Interviewer: The target is a stress responsive alpha-beta barrel domain protein, Dabb, from the bacterium Euzebya, and the sequence here may be one domain of it. The binder is a minibinder of 66 residues.
Target sequence: MLTHIVLFDVDTPDNAEEVVRRLTEMAPKIDVVESLEVGRDVIGSDRSWQIGLIVKLADRDALDTYATHPEHVAVLEFIRAVVTRSAAVDFIS
Starting binder: SLTARERLKQTLRKYVREHAKEGNPFGLLLVAEVALRRGFSVADFIEPGQTPEQRRAVEEAFRAAQ

In silico complex, binder last:
Amino acid sequence: MLTHIVLFDVDTPDNAEEVVRRLTEMAPKIDVVESLEVGRDVIGSDRSWQIGLIVKLADRDALDTYATHPEHVAVLEFIRAVVTRSAAVDFIS
Amino acid sequence: SLTARERLKQTLRKYVREHAKEGNPFGLLLVAEVALRRGFSVADFIEPGQTPEQRRAVEEAFRAAQ
């Protein structure tokens, strides 16, 4: 199993809501997504990020399929226009 | 029966066709980056049904991804 985690900040709270909505609606359209959790931070500390995303995928081939999927590309086009910083990690378990 | 690598290639070819028809250079760049990392080449993604403009967009995406 591959776990794909992304943390990111965006320019406005309205756009943070929109990112969460788009990622949530995207998930059932991509067959290789085994699970997707996305949400807004509820703590707001100095080290907090605004949005957390966790995607579970079967393997590296599934990650490559996910990354290039037209539904994901459409969401990523929106995210790129509003993101101010991001970090990611991908690990096998 | 197709191998996992061949199934991935066919999936990526499908997405190149979709992004090229939409005129989406960002989508083409993402596919090209994955394709090159997995050992495919631009030749795997040039197809007879592409217009000259679509073919140029695919070629440019693979150049940019190198």
């Amino acid at each position: 199993m591959l776990t794909h985690i992304v943390l990111f900040d965006v320019d406005t709270p309205d756009n943070a809501e929109e990112v969460v909505r788009r990622l949530t609606e995207m998930a059932p359209k991509i067959d290789v997504v085994e699970s997707l959790e996305v949400g807004r931070d509820v703590i707001g500390s100095d080290r907090s990020w605004q949005i957390g995303l966790i995607v579970k995928l079967a393997d590296r081939d599934a990650l490559d399929t996910y990354a290039t999927h037209p539904e994901h590309v459409a969401v990523l086009e929106f995210i790129r226009a509003v993101v101010t910083r991001s970090a990611a990690v991908d690990f096998i378990s | 029966s197709l191998t996992a690598r061949e199934r991935l290639k066919q999936t990526l070819r499908k997405y190149v066709r979709e992004h090229a028809k939409e005129g989406n250079p960002f989508g083409l760049l993402l596919v090209a980056e994955v394709a090159l990392r997995r050992g495919f080449s631009v030749a795997d993604f040039i197809e007879p049904g592409q217009t000259p403009e679509q073919r140029r967009a695919v070629e440019e995406a693979f150049r940019a991804a190198q």
Where on the target does the binder sit?

Designer: Mostly on helical surface, with the target's H69 in a loop. One end of the site is charged, with R60, D61 and D64. The middle has T65, A67, T68, H69 and P70, and the far end has V73, L76, E77 and R80. The binder covers this with two helices. From helix 1, L8 meets D64, L12 meets T68, Y15 lies against T68, H69 and P70, and H19 touches P70 and V73. From helix 2, F26 covers V73, L76, E77 and R80, L30 touches V73, V31 touches T68, and V34 sits by D64 and T68. R38 forms salt bridges with D61 and D64, though it also lies near the like-charged R60. In the loop between the helices, N24 hydrogen-bonds to E77.

Interviewer: How firm is all this?

Designer: Every structure and every binding effect here is a computed prediction; nothing has been measured.

Interviewer: Start with Y15S, in the middle of helix 1. What happens?

Designer: With Y15S, the candidate is far less likely to bind, by the model, so the starting design remains the baseline. Y15 lies against the target's T68, H69 and P70; S15 keeps only a hydrogen bond to T68. The likely reason is size: serine is too small to cover what the tyrosine ring covers.

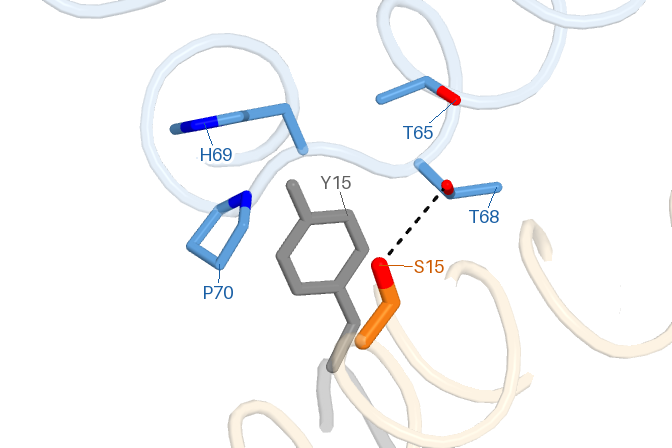
Close-up of Y15S, with the old side chain in gray, the new one in orange and the target's T65, T68, H69 and P70 in blue. These views use one predicted model apiece and draw its polar contacts as dashes; the description keeps to bonds found in a majority of the models.

Interviewer: Now helix 2, at the charged end of the site: R38Y. How does that fare?

Designer: Predicted affinity is far lower with R38Y, and the baseline stands. R38 has salt bridges to the target's D61 and D64. Y38 still touches both and hydrogen-bonds to them, and the binder's E18 gains contact with P70. Tyrosine is neutral, though, so the probable loss is the positive charge facing two acids.

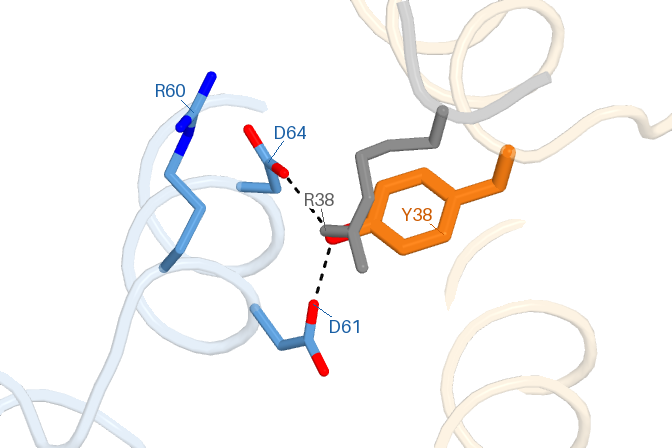
Close-up of R38Y beside the target's R60, D61 and D64.

Interviewer: What if the charge is kept? The next candidate is L12V/R38K.

Designer: L12V/R38K is also far less likely to bind, by the model, and is not carried forward. In the baseline, L12 touches the target's T68 and R38 pairs with D61 and D64. For this candidate the model finds no placement it trusts, so there are no new contacts to read. Valine is smaller than leucine, and lysine offers less than arginine for bridging two acids. Either could contribute, and the pair can't be separated.

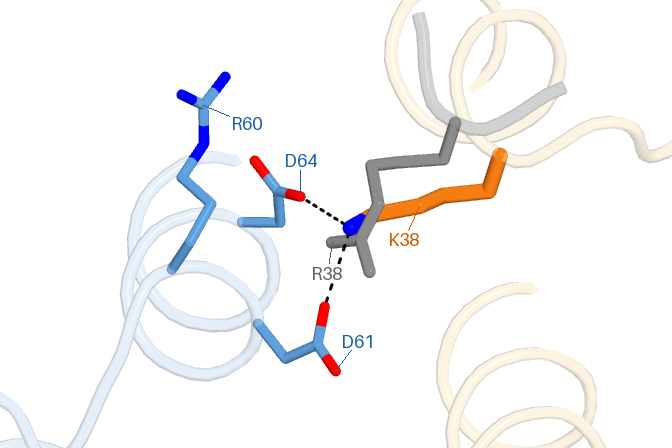
Close-up of R38K beside the target's R60, D61 and D64.

Interviewer: And H19L/R38H, one mutation on each helix?

Designer: Predicted affinity is lower for H19L/R38H, though the drop is not among the large ones. The baseline is unchanged. L19 touches the target's P70 and V73 just as H19 does. H38 keeps a hydrogen bond to D64 but has no contact with D61. Y15 gains contact with T65, and E18 with P70. The weaker hold on the acids is a plausible cause, but H19L may matter too.

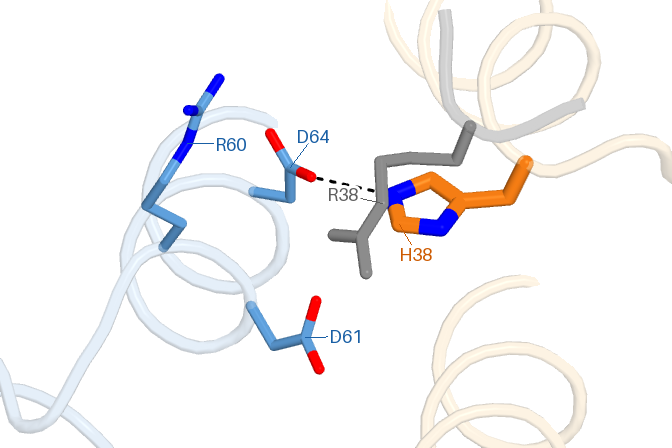
Close-up of R38H beside the target's R60, D61 and D64.

Interviewer: L30M swaps one greasy side chain for another on helix 2. Does it matter?

Designer: It does: with L30M the candidate is more likely to bind, by the model, and it becomes the baseline. M30 touches the target's V73, as L30 did. The differences lie elsewhere. T11 and Y15 now reach T65, and H19 hydrogen-bonds to the backbone of T68, while N24 loses its hydrogen bond to E77. Methionine is more flexible than leucine, which may let the helices settle differently.

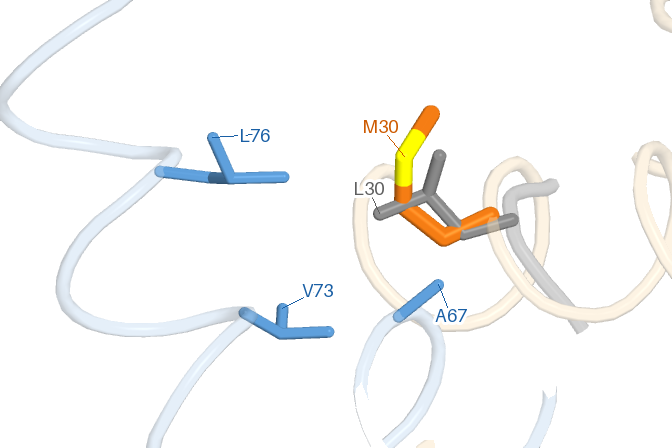
Close-up of L30M near the target's A67, V73 and L76.

Interviewer: F26Y adds a hydroxyl to the ring at the start of helix 2. What does the model say?

Designer: F26Y leaves predicted affinity essentially unchanged, so it is not adopted. F26 and Y26 touch the same target residues: V73, L76, E77 and R80. Both are large aromatics, which probably explains why the swap is tolerated.

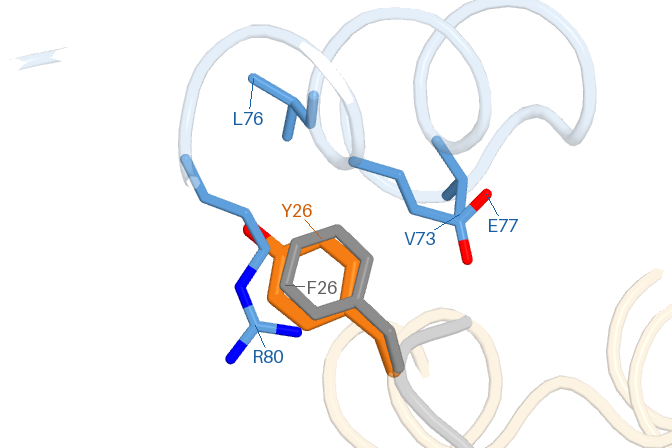
Close-up of F26Y near the target's V73, L76, E77 and R80.

Interviewer: K14E reverses a charge on helix 1, at a residue with no steady contact to the target. Is it neutral?

Designer: No, K14E is less likely to bind, by the model, and the baseline holds. Position 14 has no steady target contact before or after. The one recorded change is that the binder's T11 no longer touches T65. That is a thin explanation; the charge reversal may act at longer range, but the contacts can't show it.

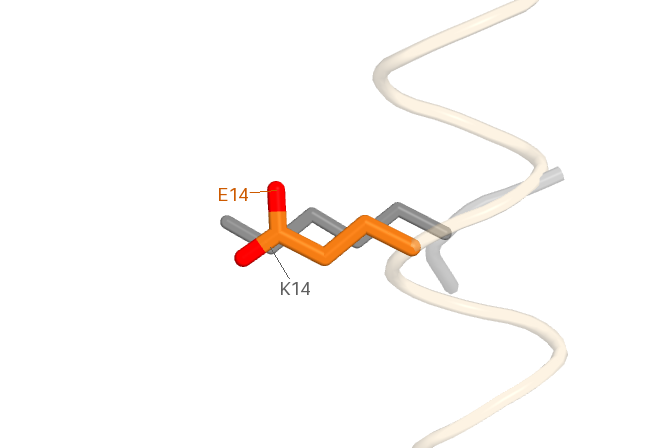
Close-up of K14E, where no target residue is close enough to be drawn.

Interviewer: E18D/V31A trims a side chain on each helix. What follows?

Designer: Predicted affinity is far lower for E18D/V31A, which is dropped. In the baseline, E18 touches the target's P70 and V31 touches T68. With both shortened, the model no longer arrives at a dependable arrangement. Less side chain to fill the interface is a reasonable guess, but the two mutations come together, so neither can be singled out.

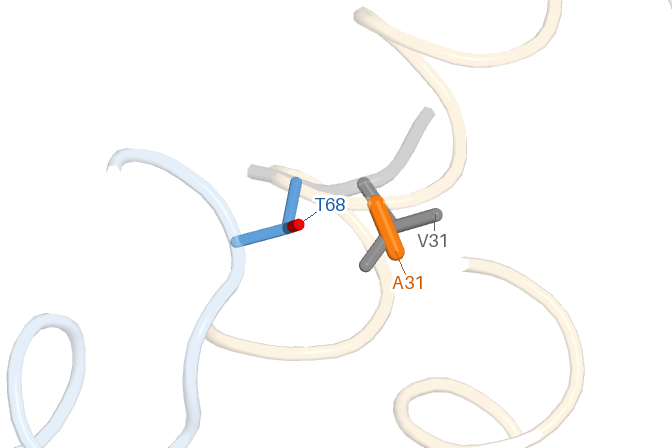
Close-up of V31A near the target's T68.

Interviewer: F26M/G27L takes away the aromatic ring and adds bulk next to it. How does it do?

Designer: F26M/G27L is far less likely to bind, by the model, and the baseline stays put. F26 covers the target's V73, L76, E77 and R80, while G27 only grazes V73. The candidate has no reliable predicted pose. Losing the ring or crowding the glycine position could each be to blame.

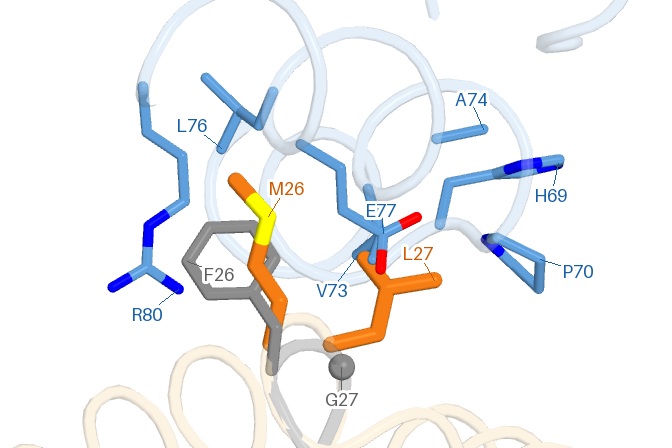
Close-up of F26M/G27L, laid onto the earlier design's pose, near the target's H69, P70, V73, A74, L76, E77 and R80.

Interviewer: R37 sits near the target's R60, like charge to like charge. Does R37W relieve that?

Designer: R37W removes the clash of charges, yet predicted affinity is far lower, and the mutation is not kept. W37 makes only slight contact with R60. The contacts don't explain so large a drop; they show only that the big ring finds little to rest on.

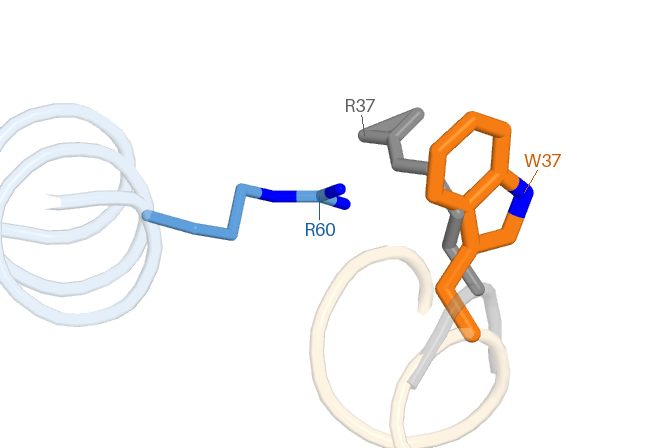
Close-up of R37W near the target's R60.

Interviewer: Y15R/V31T makes two central positions more polar. What is the outcome?

Designer: Y15R/V31T is more likely to bind, by the model, and becomes the new baseline, which already carries L30M. R15 still lies against the target's T68, H69 and P70, and adds hydrogen bonds to T68 and to the backbone of T65 and T68. T31 touches T68, as V31 did. L12 loses its contact with T68, and M30 loses V73. A long, polar arginine can both cover and hydrogen-bond, which may be the gain, though V31T shares the credit.

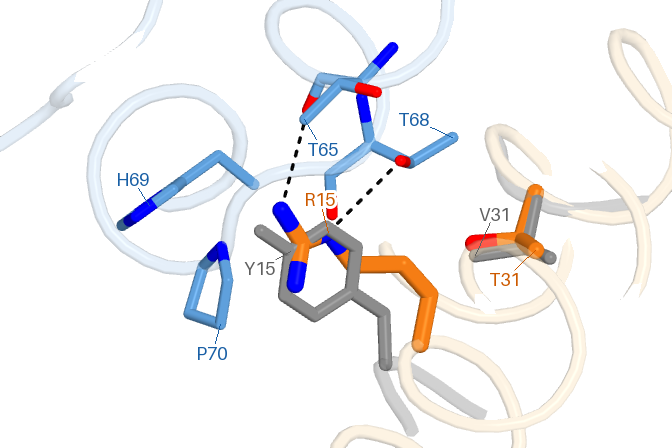
Close-up of Y15R/V31T near the target's T65, T68, H69 and P70.

Interviewer: Next, T11S/V34E, again one mutation per helix.

Designer: T11S/V34E is far less likely to bind, by the model, so the baseline stays. Before the change, T11 touches the target's T65, and V34 lies against D64 and T68. Afterwards the predicted pose can't be relied on. V34E puts a negative charge where D64 is already negative, so repulsion is a likely factor, but T11S is not ruled out.

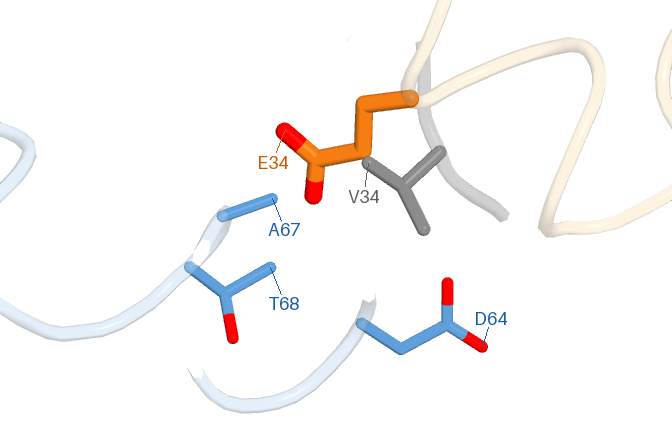
Close-up of V34E near the target's D64, A67 and T68.

Interviewer: T3S/R15Y puts tyrosine back at position 15. Where does that leave things?

Designer: Predicted affinity is far lower with T3S/R15Y, and R15 stays in the baseline. Y15 still covers the target's T68, H69 and P70, and L12 regains T68, but the hydrogen bonds from R15 to T65 and T68 are gone. Their loss is the likeliest reason. T3 has no steady target contact, nor does S3, though its effect isn't tested alone.

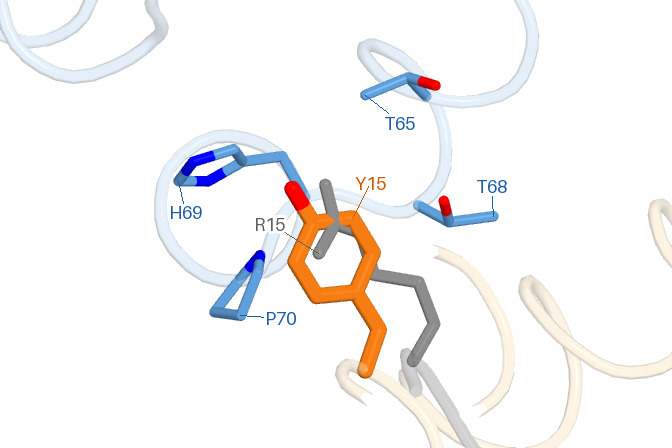
Close-up of R15Y near the target's T65, T68, H69 and P70.

Interviewer: H19Y/T31I adds bulk on both helices. Does the model favor it?

Designer: H19Y/T31I is far less likely to bind, by the model, and is left behind. The contacts don't explain this. Y19 keeps the hydrogen bond to the backbone of T68 and still touches P70 and V73, and I31 still touches T68. L8, L12 and M30 even gain target contacts, to D64, T68 and V73 in turn; only T11's contact with T65 is lost. More contacts do not guarantee a better prediction.

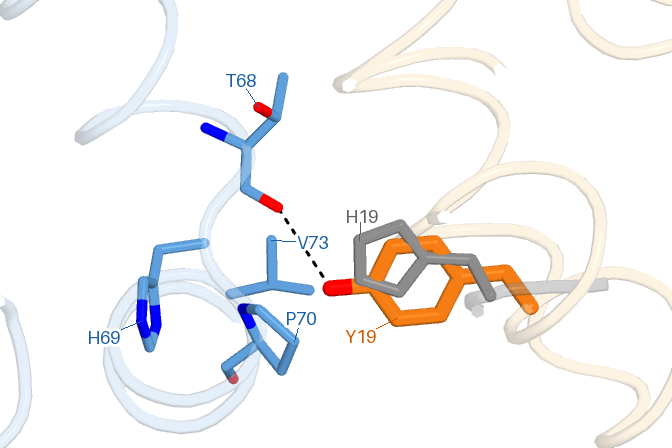
Close-up of H19Y near the target's T68, H69, P70 and V73.

Interviewer: A4Q/E22A changes two helix 1 residues with little or no hold on the target. Any effect?

Designer: Yes, A4Q/E22A is more likely to bind, by the model, and both mutations join the baseline. Residue 4 only brushes the target's D61, before and after, and residue 22 has no steady contact either way. The contacts give no reason for the gain, and the two can't be told apart.

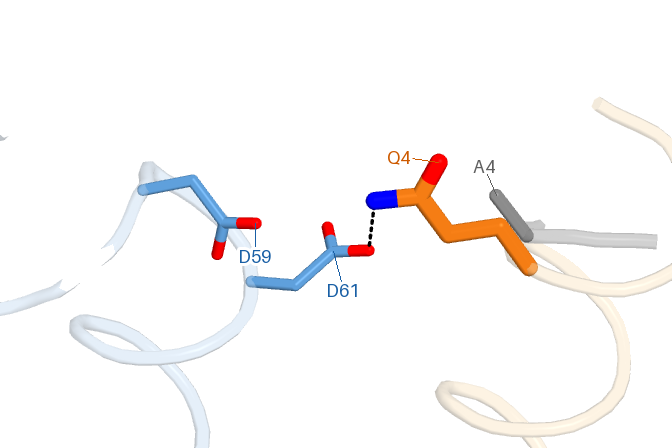
Close-up of A4Q near the target's D59 and D61.

Interviewer: And R15L/N24H, which takes the charge off position 15?

Designer: Predicted affinity is far lower for R15L/N24H, and the baseline is unchanged. L15 still touches the target's T68 and P70 but loses H69 and the hydrogen bonds to T68 and to the backbone of T65. N24 had only light contact with V73 and E77; H24 has none that lasts. E18 also loses P70. Leucine can't hydrogen-bond through its side chain, which probably hurts, though N24H may add to it.

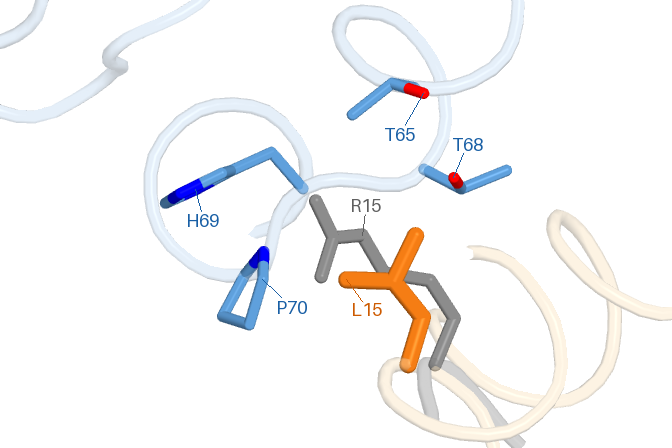
Close-up of R15L near the target's T65, T68, H69 and P70.

Interviewer: So which design comes out on top?

Designer: The baseline with A4Q, Y15R, E22A, L30M and V31T. It is far more likely to bind than the starting design, by the model, and its predicted interface is confident.
Final binder: SLTQRERLKQTLRKRVREHAKAGNPFGLLMTAEVALRRGFSVADFIEPGQTPEQRRAVEEAFRAAQ

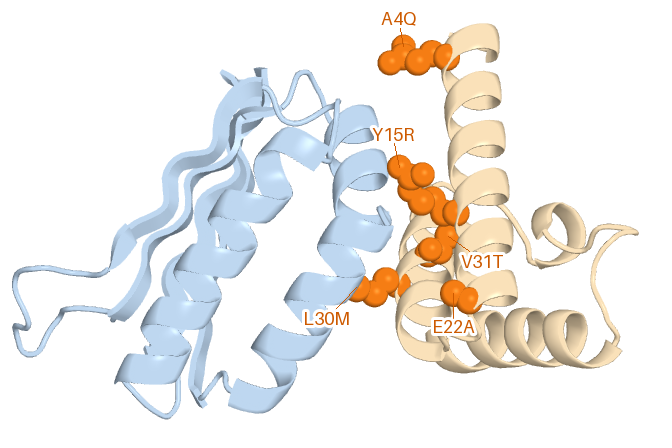
The whole final complex, with the target in pale blue, the binder in pale orange and the side chains that differ from the start as orange spheres.

Interviewer: What does this target want from a binder?

Designer: At the charged end, the predictions favor arginine at 38, facing D61 and D64. Tyrosine there does far worse alone, and lysine and histidine also lose, though each alongside another mutation. An acid at 34, close to D64, looks risky; valine is the safer choice.

In the middle, position 15 needs a side chain that is long and can hydrogen-bond around T65 and T68 while covering H69 and P70. Arginine is favored over tyrosine, serine is too small, and leucine fares badly in its pair. Position 31, against T68, accepts valine or threonine; alanine and isoleucine appear only in losing pairs. Histidine at 19 is worth keeping, since both candidates that replace it lose, again with partners.

At the far end, position 26 wants a large aromatic, phenylalanine or tyrosine, over V73, L76, E77 and R80. Methionine suits position 30.

Beyond the main contacts, the predictions favor keeping K14 and avoiding tryptophan at 37. Those results, like the gain from A4Q/E22A, are poorly explained by contacts, so they are better taken as cautions than as rules.